# Changes to a minibinder designed against PaaI

The target is hydroxyphenylacetyl-CoA thioesterase PaaI.

Target sequence: MPEIPDERRERIASDPFCQKLGVELTDLGPGTAATELTVTDDLLNFHGTPHGGAIYSLADAAFAAASNAEGDAALALETNISYFEAVEVGETLTAAAERVHERGRTASYRVAVTDEVGDEIAAFRGRVYLPGE

Starting binder: GGLSFIIKDKNGNPVVLNLSPFAEMDPDKYFDDEDEYLEMLIDTVKDIYEVVLEAMDGDEEEARKILEAMAEKAYENGLYDLYEAIMEVLAQ

Here is the predicted structure of the unmutated complex.
């Protein structure tokens, strides 16, 4: 049941930074989104472990998609991320964003980052302001 | 310029809090009413407190110390509305 216009879905999915990292939009609805990333060798830090920035970017893309899905501009106010588990090259991670609270012109989102078996890799939270007119 | 905090949870895992949008935002551009802006700040700080409390495995004394440090940093950076919002949450 498509509540998001195709043109907006395509614009949100066509993020050049996400394309460079390999982050793909896999779901988009009102206040929801999912992104996916397969960890490659070029996403490692100088210690040879997956860069926390790549995991952050995967989650942030889902947050940005979810918060902009309904068309109004959304200004990020605060984000935070907790990292729980290391991941390996070749693993596919999923970030699933959902709006969990609204008040006035603010909305809060949670993004769960999970591996292929559903184990939680990281938890991201973000808050946006919707300036409107 | 930014305002970010990195803390460690009870297992030593990093928790990154990014408040840079507040440090860089001009509230007069986006909010018509100072009370609306302050309510938004207080709500945001409540969310941050819950993240910090969860990271500290429910240890309220440690979570409050972290927020006190955040309030001091906000004040040092001239972010007085954020400072007041943190102190309001700590008073609850």

All structures here are computed rather than measured, so every effect on binding is a prediction.

## Design 1: F31V and E36D

Binder Phe31, in a loop, rests against target Tyr129, while Glu36 in helix 2 grazes target Arg105 and Tyr129. With both shortened, the design underperforms in silico, and the starting sequence remains the parent. No reliable binding arrangement emerges. Losing the aromatic pairing with Tyr129 may contribute, though the changes cannot be separated.

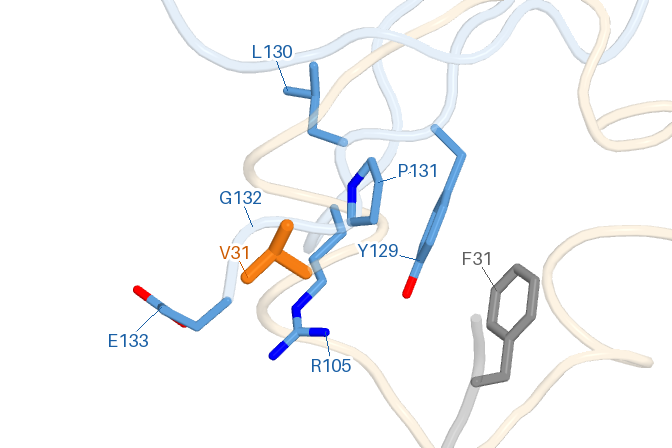
F31V overlaid on the parent's pose near target Tyr129 and Pro131, with the old side chain gray, the new one orange and target residues blue. These views use one predicted model apiece and draw its polar contacts as dashes; only those that persist from model to model count as bonds in the text.

## Design 2: L17F and D47Y

Binder Leu17, in strand 2, touches target Asn80, and Asp47 in helix 2 forms a salt bridge with target Arg127. Predicted binding is much stronger, and this becomes the parent sequence. Phe17 keeps the Asn80 contact, while Tyr47 lies against target Ser108 and Arg127. Broad rings may cover these flat polar groups well enough to outweigh the lost salt bridges from binder positions 47 and 54, but neither change earns the credit alone.

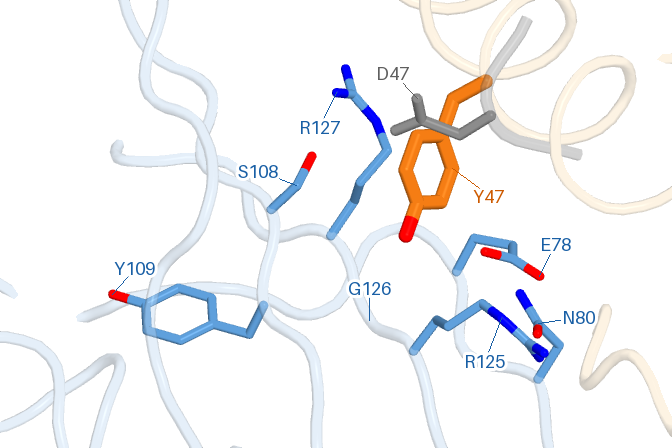
D47Y beside target Ser108 and Arg127.

## Design 3: D9E and P21R

Binder Asp9, in strand 1, only brushes target Phe84, and Pro21 in helix 1 sits against target Leu77. The result is a large predicted loss. Glu9 makes no lasting contact, and Arg21 touches target Ala76 rather than Leu77. A flexible, charged side chain probably suits this nonpolar patch less well than compact proline.

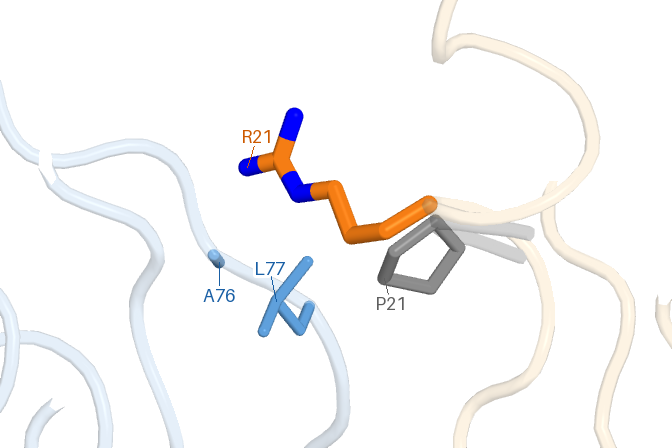
P21R near target Ala76 and Leu77.

## Design 4: V15L and V51T

Binder Val15, in strand 2, scarcely reaches target Ile81 and Ser82, while Val51 in helix 2 meets target Arg125. The design is superior by the score, and both changes enter the parent sequence. Leu15 lies across target Asn80 and Ser82, and Thr51 retains Arg125. Leucine's longer reach is a plausible cause, although threonine's hydroxyl may also suit the polar surroundings.

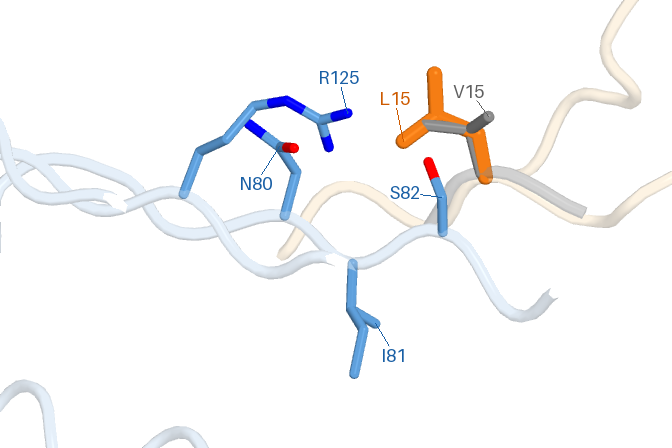
V15L beside target Asn80, Ile81 and Ser82.

## Design 5: P14I and Y47E

Binder Pro14, in strand 2, contacts target Tyr83 and shares a backbone hydrogen bond with it. Binder Tyr47 leans on target Arg127. Predicted binding is weaker. Ile14 preserves both interactions, and Glu47 even adds a salt bridge with Arg127 and a hydrogen bond to target Ser108. As with the original aspartate, charge pairing may be worth less here than an aromatic face.

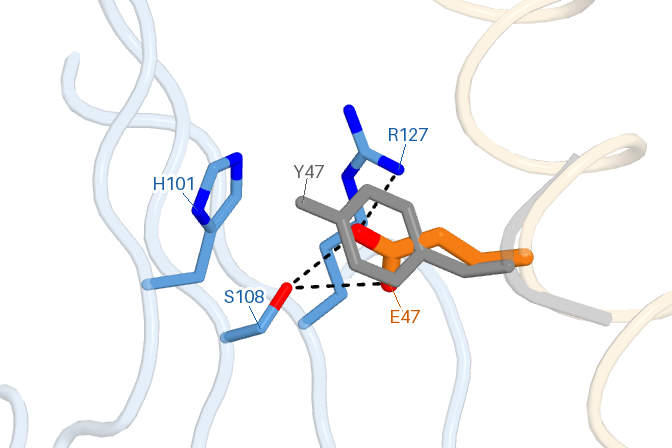
Y47E near target Ser108 and Arg127.

## Design 6: T44D and T51V

In binder helix 2, Thr44 touches target Glu78 and hydrogen-bonds to target Arg127, while Thr51 contacts target Arg125. The pair is predicted to be severely damaging, and the binder cannot be placed with confidence. Because earlier parents accommodate Val51, suspicion falls on Asp44, which would bring a negative charge close to Glu78.

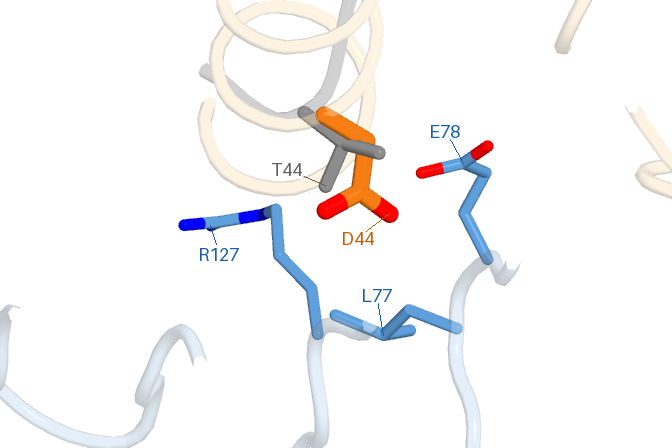
T44D overlaid on the parent's pose near target Glu78 and Arg127.

## Design 7: P14I and E34K

Binder Pro14 pairs with target Tyr83, whereas Glu34 in helix 2 has no persistent target contact. The changes are predicted to be tolerated, with essentially no effect, and the parent sequence is kept. Ile14 maintains the backbone bond and packing, and Lys34 stays off the interface. This points to Y47E as the likelier liability in design 5.

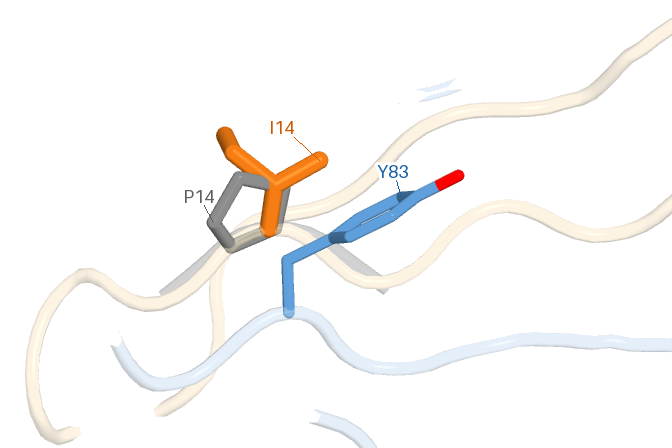
P14I beside target Tyr83.

## Design 8: L15V and E39A

Binder Leu15 spans target Asn80 and Ser82, and Glu39 in helix 2 makes no regular contact with the target. This design is inferior by the score. Val15 again only skims target Ile81 and Ser82, while Ala39 remains uninvolved. The loss probably reflects valine's shorter reach, supporting a role for leucine in design 4.

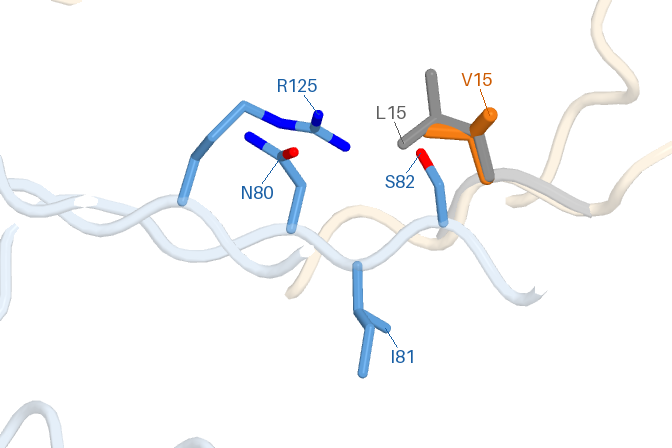
L15V near target Asn80, Ile81 and Ser82.

## Design 9: L15I and F17L

Binder Leu15 and Phe17 both touch target Asn80, and Leu15 also meets target Ser82. Predicted binding is far weaker. Ile15 holds only Ser82, while Leu17 still reaches Asn80. Binder Glu54 regains its salt bridge with target Arg125, but Thr51 loses contact with that arginine. Branching nearer the backbone at 15 and removing the ring at 17 may together leave Asn80 less well covered.

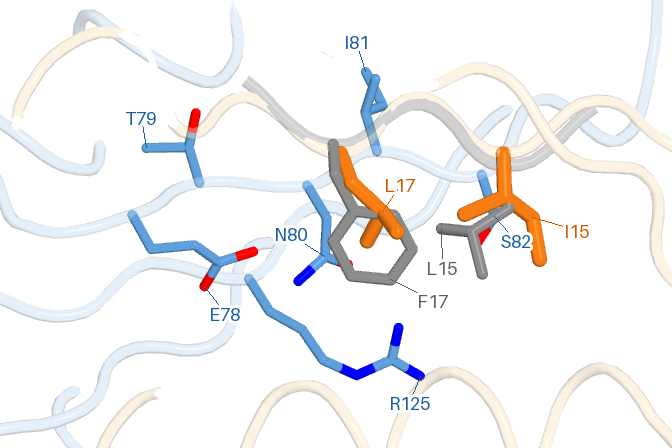
L15I and F17L near target Asn80 and Ser82.

## Design 10: Y30V and T44E

Binder Tyr30, in the loop, nestles against target Leu75 and Pro131, and Thr44 lies between target Glu78 and Arg127. The design underperforms badly in silico and yields no trustworthy model of the complex. As in design 6, an acid at 44 could repel Glu78, though valine at 30 may also sacrifice nonpolar packing.

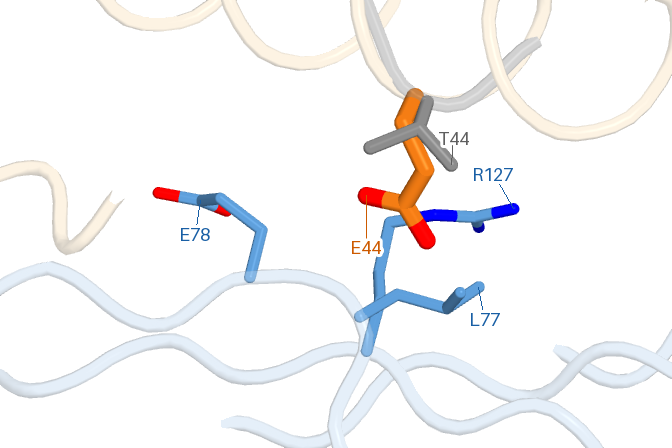
T44E overlaid on the parent's pose near target Glu78 and Arg127.

## Design 11: Y30F and T51A

These changes remove the hydroxyl from binder Tyr30, which contacts target Leu75 and Pro131, and trim binder Thr51, which meets target Arg125. A large predicted loss follows. Phe30 keeps both partners, whereas Ala51 makes only glancing contact with target Asn80 and Arg125. Alanine may be too small, but a role for the tyrosine hydroxyl cannot be excluded.

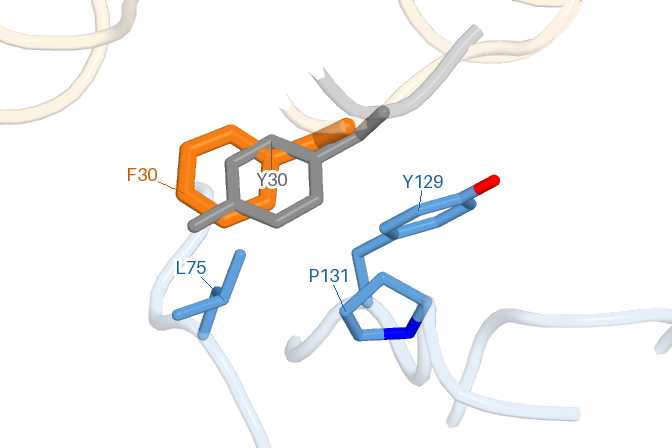
Y30F beside target Leu75 and Pro131.

## Design 12: L15A and D43E

Binder Leu15 covers target Asn80 and Ser82, while Asp43 in helix 2 only just reaches target Arg127. The design is far inferior by the score. Ala15 retains Ser82 alone, and Glu43 forms salt bridges with target Arg103 and Arg127. These exposed ion pairs apparently cannot make up for reduced packing on the strand.

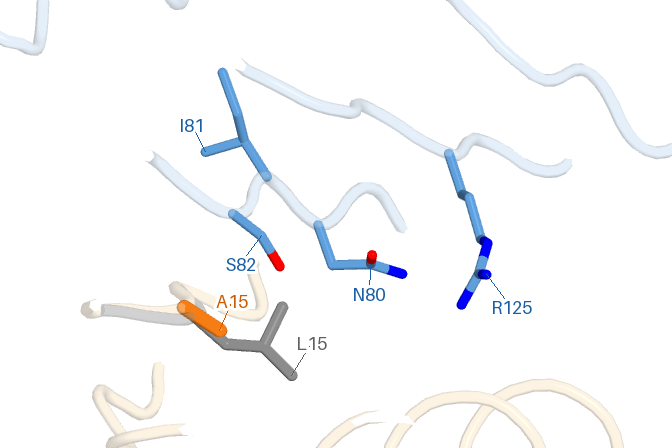
L15A near target Asn80 and Ser82.

## Design 13: N13F and F17G

In binder strand 2, Asn13 rests on target Phe84 and Phe17 on target Asn80. Predicted binding is much weaker. Phe13 still meets Phe84, but Gly17 hardly touches target Thr79 and Asn80, and binder Asn18 loses its hydrogen bond to target Tyr56. Glycine probably both strips away packing and loosens the strand.

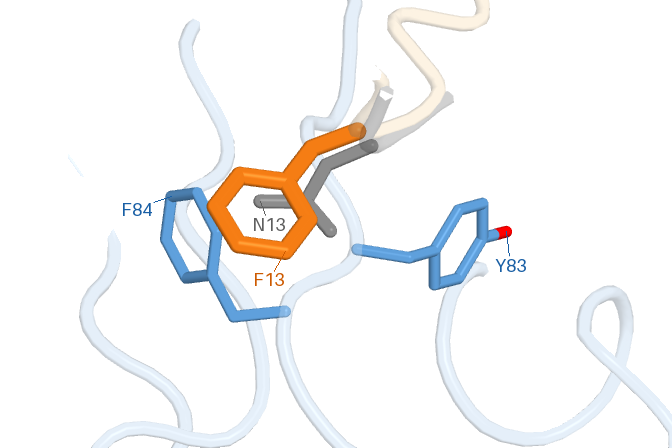
N13F near target Tyr83 and Phe84.

## Design 14: D9Y and F22Q

Binder Asp9 grazes target Phe84, and Phe22 in helix 1 lies against target Glu78. The combination is predicted to be highly damaging. Tyr9 gains packing and a hydrogen bond with target Ser82, but Gln22 has no stable partner. Binder Asn13 and Asn18 also lose their contacts with target Phe84 and Tyr56, respectively. Either the missing ring at 22 or the added bulk at 9 could disturb the fit.

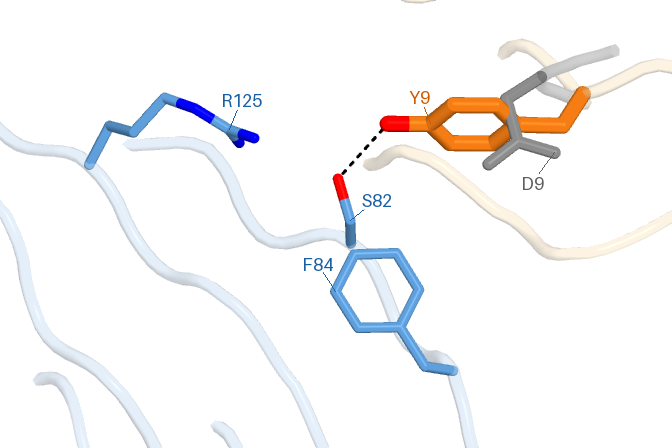
D9Y near target Ser82 and Phe84.

## Design 15: P14D and F31N

Binder Pro14 and Phe31 sit against target Tyr83 and Tyr129, respectively. The predicted loss is large. Asp14 keeps the backbone bond but not the packing, Asn31 disengages, and binder Tyr30 loses target Pro131. Small polar side chains seem poor partners for these aromatic rings.

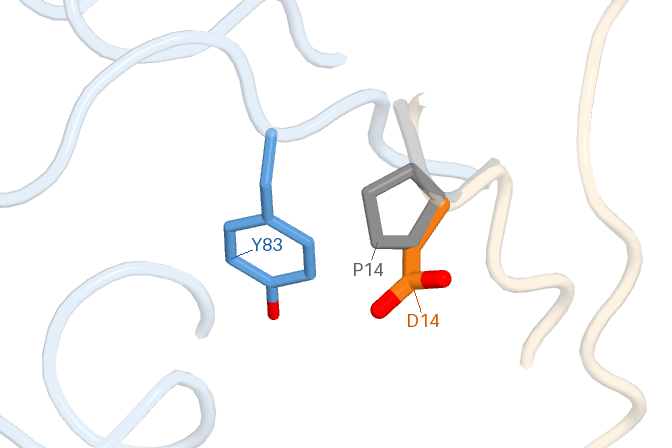
P14D beside target Tyr83.

## Design 16: L15E and F31L

Binder Leu15 contacts target Asn80 and Ser82, and Phe31 contacts target Tyr129. The design underperforms by a wide margin in silico. Glu15 hydrogen-bonds to Ser82 and forms a salt bridge with target Arg125, but gives up Asn80. Leu31 still touches Tyr129. The new polar bonds may not repay the cost of shedding water, and leucine may be an incomplete substitute for the ring.

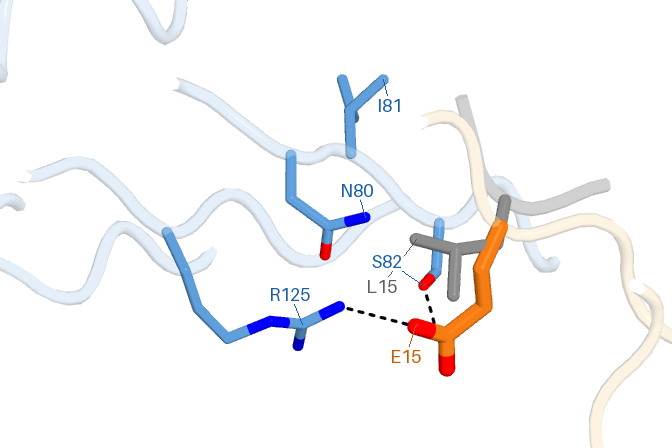
L15E near target Asn80, Ser82 and Arg125.

## Design 17: L15I and D43R

Binder Leu15 bridges target Asn80 and Ser82, while Asp43 lightly touches target Arg127. Predicted binding is far weaker. Ile15 again misses Asn80, Arg43 finds no steady partner, and binder Pro21 loses target Leu77. Repulsion from nearby target arginines may compound the poorer fit at 15.

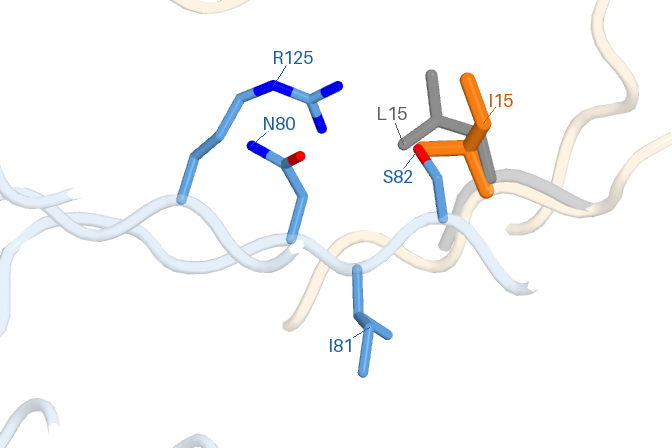
L15I near target Asn80 and Ser82.

## Design 18: L15M and F17Y

Binder Leu15 and Phe17 flank target Asn80, with Leu15 extending to target Ser82. Although conservative, the changes bring a large predicted loss. Met15 touches only Ser82, while Tyr17 keeps Asn80. Leucine's shape may matter more than length alone, but the contacts do not fully explain so steep a drop.

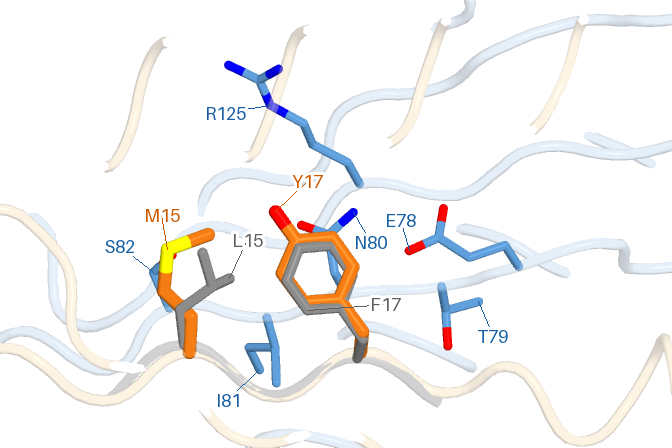
L15M and F17Y near target Asn80 and Ser82.

## The final design and what the predictions favor

Design 4 is the best overall. It carries V15L, L17F, D47Y and V51T, has a confidently modeled interface, and far outperforms the starting binder in silico.

Final binder: GGLSFIIKDKNGNPLVFNLSPFAEMDPDKYFDDEDEYLEMLIDTVKYIYETVLEAMDGDEEEARKILEAMAEKAYENGLYDLYEAIMEVLAQ

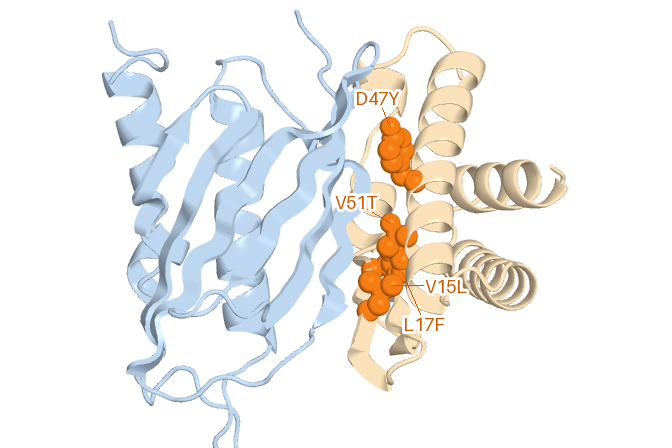
The final complex, with the target pale blue, the binder pale orange and the side chains that differ from the start as orange spheres.

The predictions favor a binder strand that extends the target's sheet, with backbone hydrogen bonds from binder positions 14, 16 and 18 to target Tyr83, Ile81 and Thr79. On that strand, position 14 accepts proline or isoleucine, and Leu15 and Phe17 are preferred over target Asn80. Every alternative tried at 15 lacks that contact.

In binder helix 2, the models favor a small, neutral Thr44 between target Glu78 and Arg127, an aromatic Tyr47 against Arg127, and Thr51 beside Arg125. Elsewhere, they support keeping binder Pro21 against target Ala76 and Leu77, Phe22 against Glu78, Tyr30 against Leu75 and Pro131, and Phe31 against Tyr129.

Because the changes come in pairs, these individual preferences are inferences. Together they argue against acids at binder position 44, arginine at 21 or 43, glycine at 17, and trading close nonpolar or aromatic packing for extra salt bridges.